# A nanobody against an HPr-like phosphocarrier protein

The target was the catabolite repression HPr-like protein/phosphocarrier protein from Eubacteriales.

Target sequence: MIETPVVVKQEQGLDGRPIALLVQEASQYASKVYIHIDEKQINAKSIMGMMSLTLKEGETFTVVTEGEDEVKAAEGIKSFFSEDSK

Starting nanobody, numbered sequentially along the chain: QVQLVESGGGSVQAGGSLRLSCAASGKTYSILVTGWFRQAPGKEREGVAALWSGGGSQYYADSVKGRFTVSLDNAKNTVYLQMNSLKPEDTALYYCAAIIEPLSSSGVSSSKIYWGQGTQVTVSA

Computed backbone of the complex, before any changes:
Amino acid sequence: MIETPVVVKQEQGLDGRPIALLVQEASQYASKVYIHIDEKQINAKSIMGMMSLTLKEGETFTVVTEGEDEVKAAEGIKSFFSEDSK
Amino acid sequence: QVQLVESGGGSVQAGGSLRLSCAASGKTYSILVTGWFRQAPGKEREGVAALWSGGGSQYYADSVKGRFTVSLDNAKNTVYLQMNSLKPEDTALYYCAAIIEPLSSSGVSSSKIYWGQGTQVTVSA
Repeated sequence: MIETPVVVKQEQGLDGRPIALLVQEASQYASKVYIHIDEKQINAKSIMGMMSLTLKEGETFTVVTEGEDEVKAAEGIKSFFSEDSK
Repeated sequence: QVQLVESGGGSVQAGGSLRLSCAASGKTYSILVTGWFRQAPGKEREGVAALWSGGGSQYYADSVKGRFTVSLDNAKNTVYLQMNSLKPEDTALYYCAAIIEPLSSSGVSSSKIYWGQGTQVTVSA
């Protein structure tokens, strides 16, 4: 199990296409992928859960990956947030 | 500016059917995902169904599987939620939401999640 802290750096927050792309990215891995924020745990492979998520610039959350490819999953998700989302 | 408009809500007896519509007004470059959500009084909003516009996956909440069907009419740029075998527990305010890239005279604008104002569905026992 890997926990990866992430800070939203996008000025408009994490909204729109980045949400959809993140779901697609997470879905490529066999590992479980969850977003932990406040007291909620959101399945990153679930478009319905992720569409309910609104994150503002500067907010933090934790990506939790657990499974055979958990390291690749953590790196893939971390890399996703390292780029300026389109 | 893009707005989502729901329609088709109303009152029906248990076992009945309703079809909700969600149409985007304004010019859009793309619509990636459209989802239906509902909120009953005193409860948190929950996801009901979703459709990826690229001819891909559909999602349904367990409580509605086999009863609800989401579909897209590309020509009308409208997403439908067909609700069959309705139960009193389905009573809620139903919202559509979509990930949309608006189109303006300056080109494609940043994508956002857009929410409709909701349409009421009431199912009597």

All structures and binding effects described here were computed, not measured.

## CDR3 beside the target's Asp15–Arg17 segment

The first variant, L32Y/G35Y/I113H, ranked far worse than the starting design. Originally, binder Leu32 in CDR1 lay against target Arg17, and Gly35 had no stable contact. Binder Ile113 in CDR3 touched target Met51 and hydrogen-bonded through its backbone to target Asp15. The variant could not be placed reliably on the target. Three new rings may have crowded the interface, but their effects could not be separated.

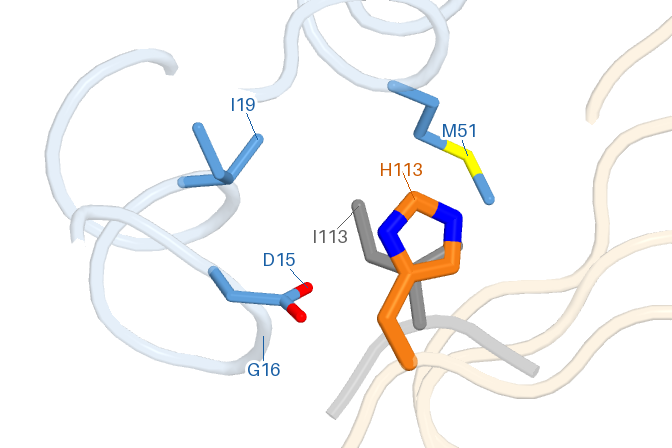
I113H, laid onto the earlier pose near target Asp15 and Met51, with the old side chain gray, the new one orange and target residues blue. The close-ups each come from a single predicted structure, whose polar contacts are dashed; the description keeps to bonds found in a majority of the models.

G54S/I113V was predicted to bind more tightly and became the running best. Binder Val113, one carbon smaller than isoleucine, kept both the backbone hydrogen bond to target Asp15 and the nonpolar contact with Met51. Position 54 in CDR2 made no lasting contact before or after, so the contacts did not explain the gain.

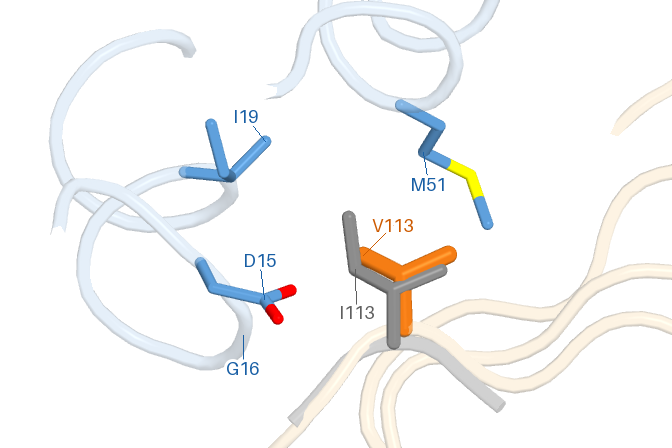
I113V with target Asp15, Gly16, Ile19 and Met51.

E101D/K112R, in CDR3, ranked about level with the running best and was not kept. The shorter Asp101 preserved the salt bridge to target Arg17. Binder Arg112 rested against target Asp15, which lysine had only grazed, while binder Ser111 lost its contact with target Gly16. Both edits conserved charge, and their effects may have been small or offsetting.

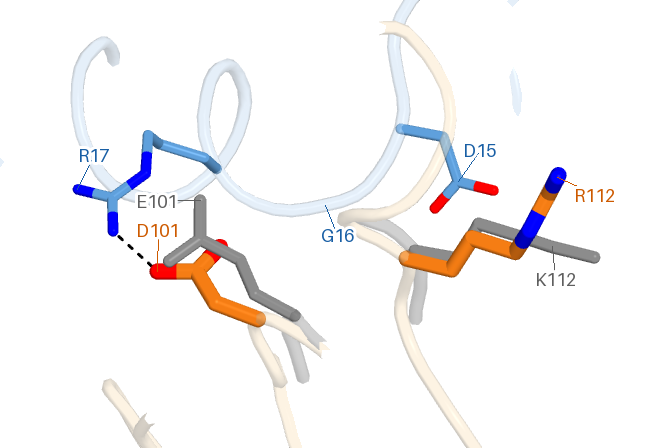
K112R and E101D with target Asp15, Gly16 and Arg17.

E101D/S105Y/V108H ranked worse. Binder Asp101 again paired with target Arg17, and binder Ser111 again parted from target Gly16. CDR3 positions 105 and 108 did not steadily engage the target in either form. Their new rings thus added nothing visible to the interface and may have disturbed the loop's shape.

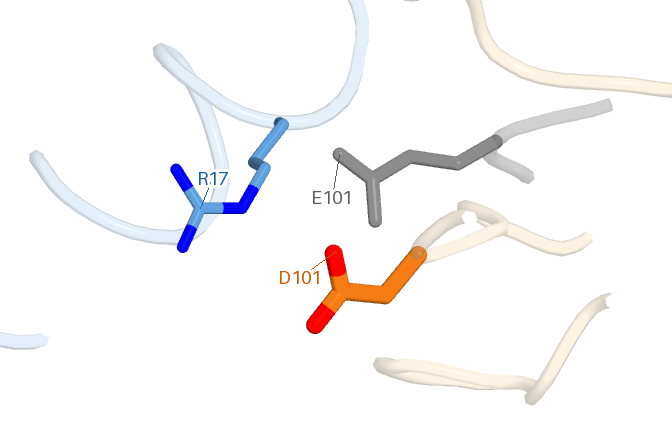
E101D beside target Arg17.

L32I/S111F was predicted to bind far more weakly. In the running best, binder Leu32 touched target Arg17, while binder Ser111 nestled against target Gly16 and Arg17 and hydrogen-bonded to the latter's backbone. No dependable pose emerged for the variant. Phenylalanine lacks a hydroxyl and was plausibly too large so near the target's main chain, although the altered branching at position 32 may also have mattered.

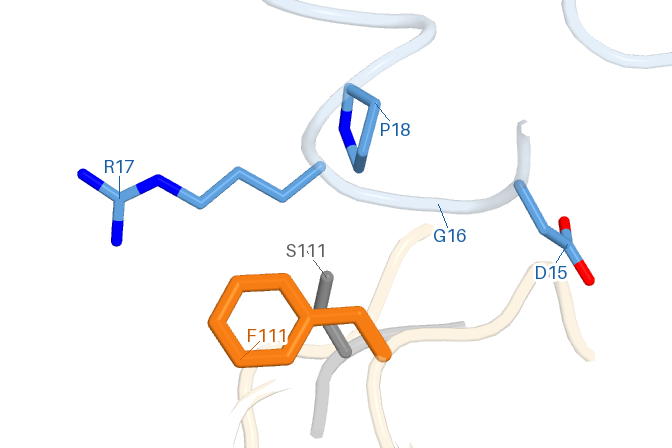
S111F with target Asp15, Gly16, Arg17 and Pro18.

## The nonpolar surface around target Ile47, Met48 and Met51

G35D/A50F ranked far worse. Binder Gly35 had only brushed target Met48 and Met51, and Ala50 in CDR2 had done the same with target Ile47 and Met48. The variant's binding mode was uncertain. Such light contacts need not mean spare room: a phenyl ring may not have fitted, and a carboxylate would be costly to bury beside methionines.

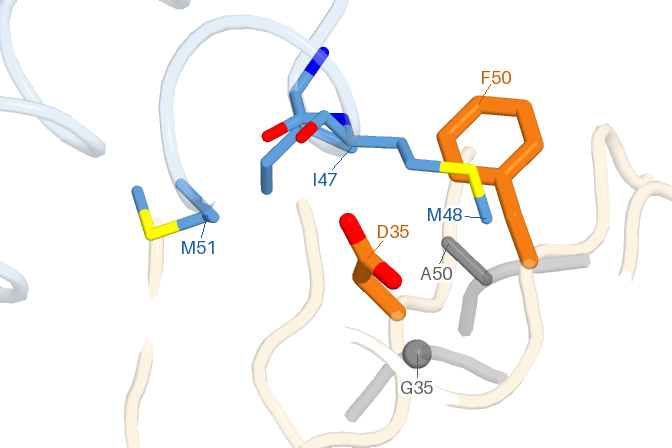
A50F and G35D with target Ile47, Met48 and Met51.

For V33F/I99L/K112Y, predicted binding was much weaker. Val33 in CDR1 had touched target Ile47, and Ile99 in CDR3 had fitted among target Gly16, Ile19, Ala20 and Met51. Binder Lys112 had scarcely reached the target. The variant gave no trustworthy pose even though positions 33 and 99 stayed hydrophobic, suggesting that shape mattered as well as nonpolar character.

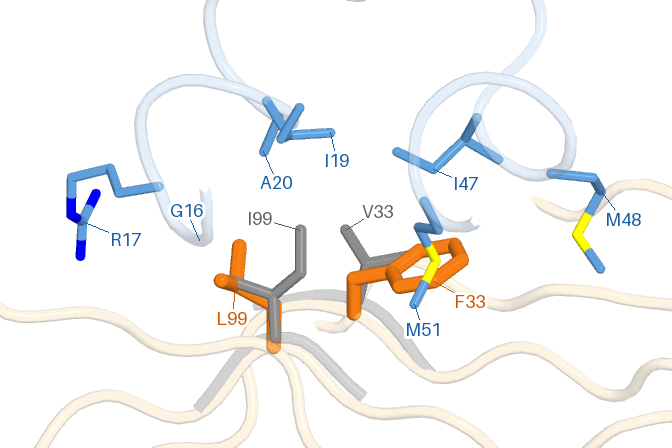
I99L and V33F, laid onto the earlier pose near target Gly16, Ile19, Ala20, Ile47 and Met51.

I99T/K112V ranked worse. The smaller, more polar Thr99 retained only target Met51, and binder Val112 made no steady contact. Binder Val33 gained a contact with target Ala20, and binder Ser110 a hydrogen bond to the backbone of target Gly16. These apparently did not offset the losses: target Arg17 lost binder Leu32 and its salt bridge to Glu101, and target Gly16 lost binder Ser111.

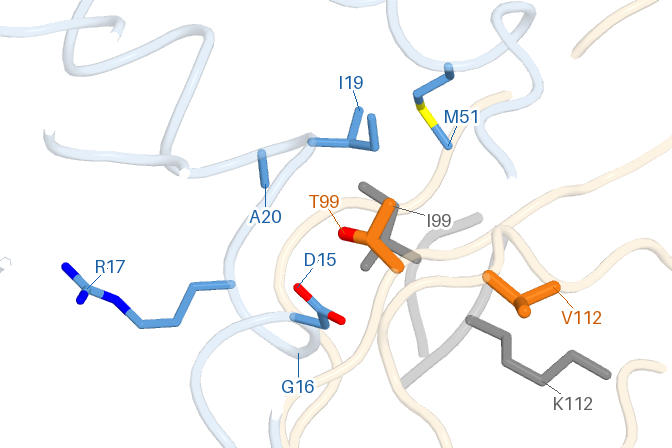
I99T and K112V with target Asp15, Gly16, Arg17, Ile19, Ala20 and Met51.

Y59W/A97W/I99M ranked far below the running best. Tyr59 in CDR2 had leaned on target Met48, while Ala97 in CDR3 had just reached target Met51, a partner of binder Ile99 too. The new contacts could not be assigned with confidence. Two tryptophans may have overfilled the interface, or flexible methionine may have replaced branched isoleucine poorly.

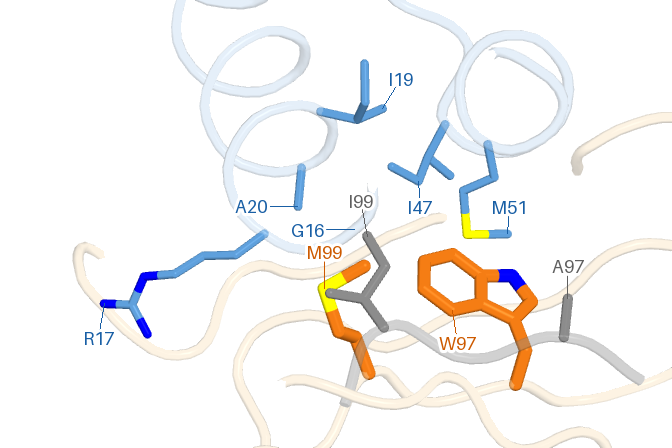
I99M and A97W with target Gly16, Ile19, Ala20, Ile47 and Met51.

W52I/P102E was predicted to bind more tightly, and both edits were carried forward. Trp52 in CDR2 had covered target Ala20, Val23, Gln24 and Ile47, yet Ile52 had no stable partner. Neither did CDR3 position 102, before or after. Binder Tyr59 moved from target Met48 to Ile47, binder Val33 gained target Met51, and binder Ile99 lost target Ala20. Removing the bulky indole may have let its neighbours settle differently, though replacing proline could also have helped by relaxing CDR3.

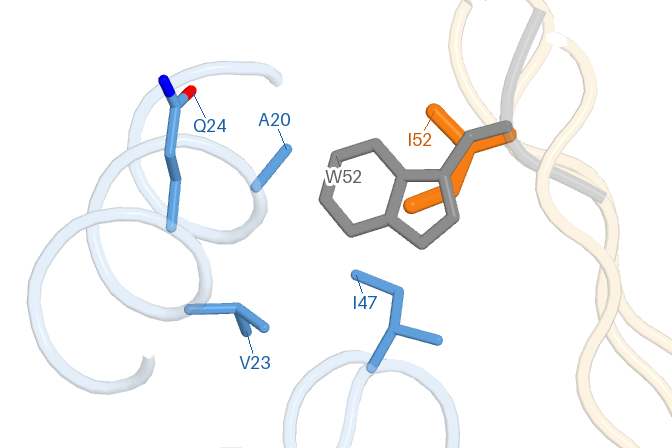
W52I with target Ala20, Val23, Gln24 and Ile47.

G35N/I99P ranked far worse than this new running best. Binder Gly35 had skimmed target Met51, and binder Ile99 had contacted target Gly16, Ile19 and Met51. The variant had no reliable pose. Proline probably removed packing and constrained the CDR3 backbone, while asparagine would have brought a polar amide toward a nonpolar surface.

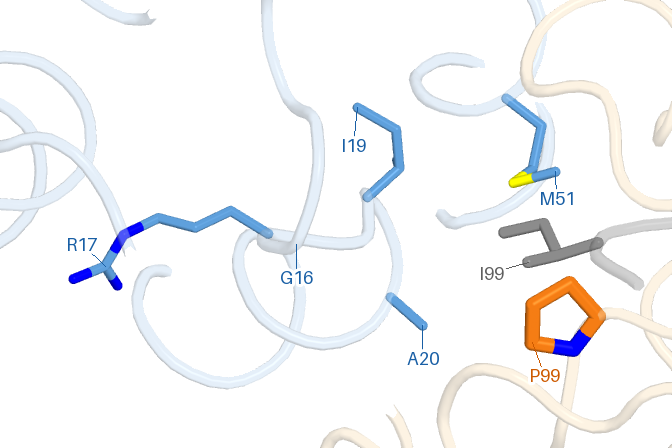
I99P with target Gly16, Arg17, Ile19, Ala20 and Met51.

## The outer loops and the contacts at target Arg17 and Met51

Y29F/S57T/S109V, with an edit in each CDR, ranked better and became the running best. None of these positions held a steady target contact before or after. Elsewhere, binder Glu101 now lay against target Arg17 as well as forming the salt bridge, and binder Ser111 lost target Gly16. An indirect effect on loop shape was plausible, but no single edit could be credited.

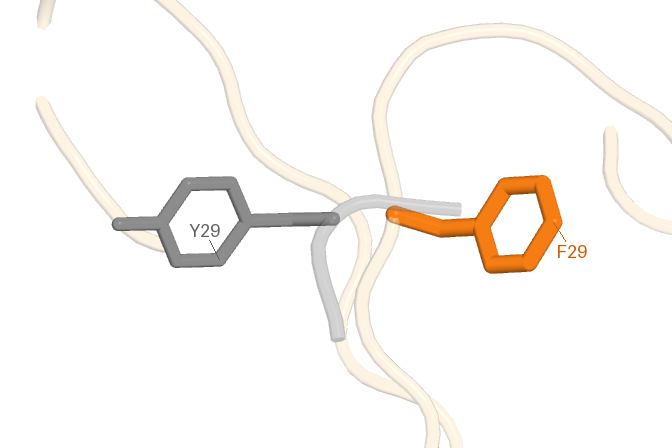
Y29F, with no target residue close enough to be drawn.

With E101D/L103I, predicted binding was weaker. Binder Asp101 kept the salt bridge but lost glutamate's packing against target Arg17, and CDR3 position 103 still had no stable contact. Binder Ser111 gained packing against target Gly16 and Arg17. Glutamate's extra methylene may have counted for more once it lay along the arginine, which would fit the earlier level result for E101D/K112R, but E101D was never tried alone.

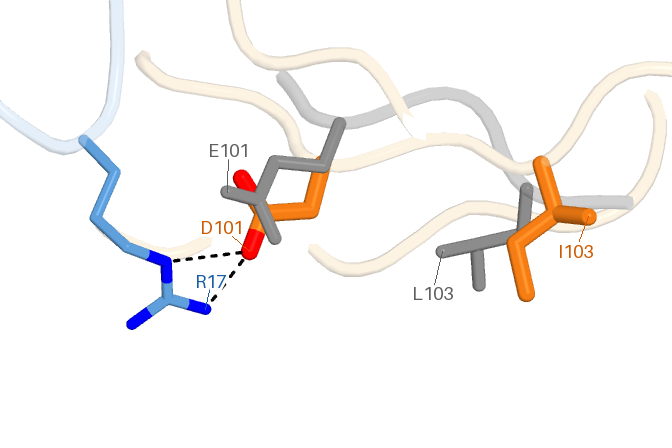
E101D and L103I with target Arg17.

I99N/S111R ranked far worse. The polar Asn99 held only target Ile19, giving up Gly16 and Met51. Binder Arg111 exchanged serine's hydrogen bond to the target Arg17 backbone for bonds to the target's Gly16 backbone and Ser85, and lay against target Arg17 and Pro18. Meanwhile, binder Leu32 and Glu101 both lost hold of Arg17, salt bridge included. The added positive charge may have displaced that arginine, compounding the poorer packing at position 99.

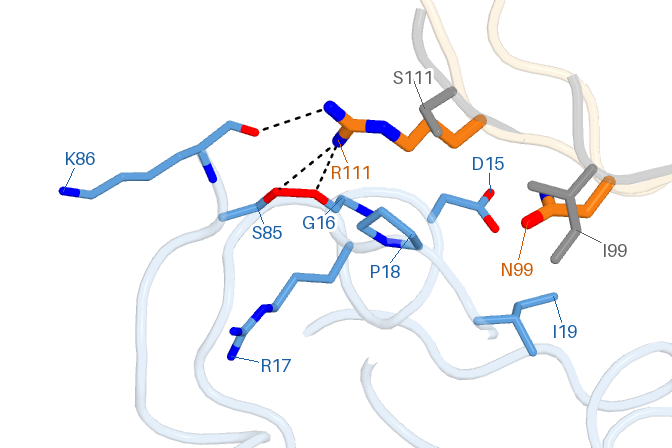
S111R and I99N with target Gly16, Arg17, Pro18, Ile19 and Ser85.

G35F/A97Q was predicted to bind much more weakly. Both small binder residues had lightly touched target Met51, and their larger replacements yielded no credible pose. Aromatic, acidic and amide side chains at position 35 had now all accompanied large losses. This pointed to a lack of space, although other edits were always present.

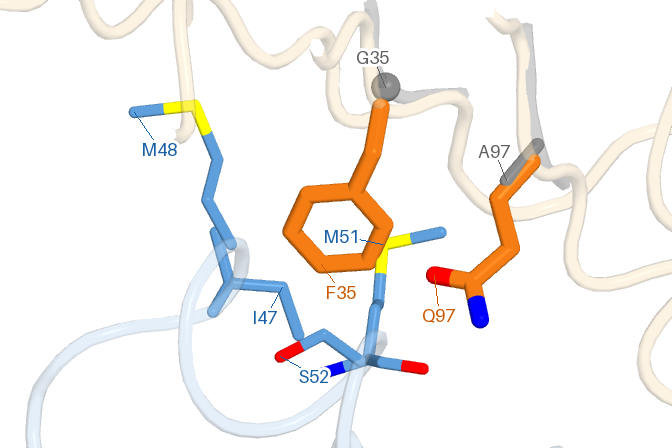
G35F and A97Q, laid onto the earlier pose near target Ile47, Met48, Met51 and Ser52.

S111G/K112N ranked far worse. Binder Ser111 had hydrogen-bonded to the backbone of target Arg17, and binder Lys112 by now rested against target Asp15. The variant's placement was unresolved. Glycine removed the hydroxyl and probably loosened the loop, while asparagine removed a positive charge beside an acidic target residue.

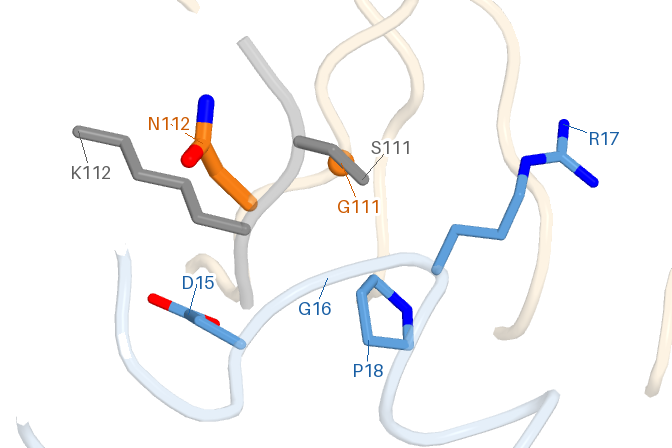
S111G and K112N with target Asp15, Gly16, Arg17 and Pro18.

## The interface as a whole

The best design overall carried Y29F/W52I/G54S/S57T/P102E/S109V/I113V. It ranked far better than the start, and its interface was predicted with moderate confidence.

Final sequence: QVQLVESGGGSVQAGGSLRLSCAASGKTFSILVTGWFRQAPGKEREGVAALISSGGTQYYADSVKGRFTVSLDNAKNTVYLQMNSLKPEDTALYYCAAIIEELSSSGVVSSKVYWGQGTQVTVSA

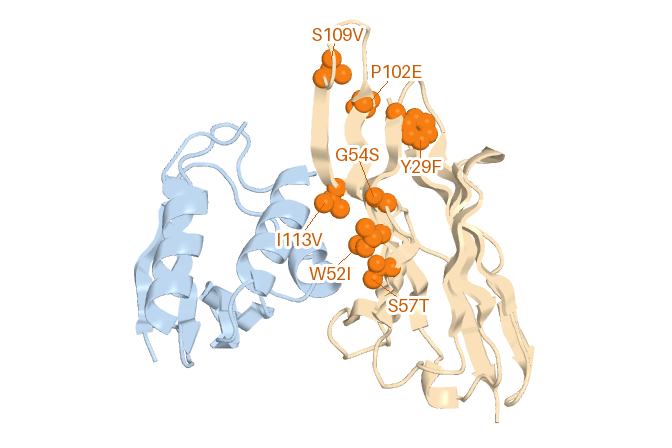
The whole final complex, with the target pale blue, the binder pale orange and side chains that differ from the start as orange spheres.

Along the target's Asp15–Arg17 segment, the predictions favored a closely fitted, largely polar set of contacts. Target Arg17 was held by the binder's long acidic Glu101, its aliphatic Leu32 and the small hydrogen-bonding Ser111. Target Asp15 was met by a basic residue at binder position 112 and by the backbone of a compact Val113.

On the target's helices, they favored nonpolar side chains of matching shape. The binder's branched Ile99 spanned target Gly16, Ile19 and Met51, and every variant that replaced it ranked worse. Binder Val33, Ala50 and framework Phe37 together covered target Met48 and Met51, with the binder's aromatic Tyr59 on target Ile47 and framework Trp115 on target Ser52. A large ring at binder position 52 was dispensable.

Because edits always came in groups, preferences at single positions remained inferences. Within that limit, the predictions favored keeping binder positions 35, 50 and 97 small. They argued against added bulk or polarity facing the target's methionines, against replacing binder Ile99 or Ser111, and against new contacts gained at the cost of the salt bridge to target Arg17.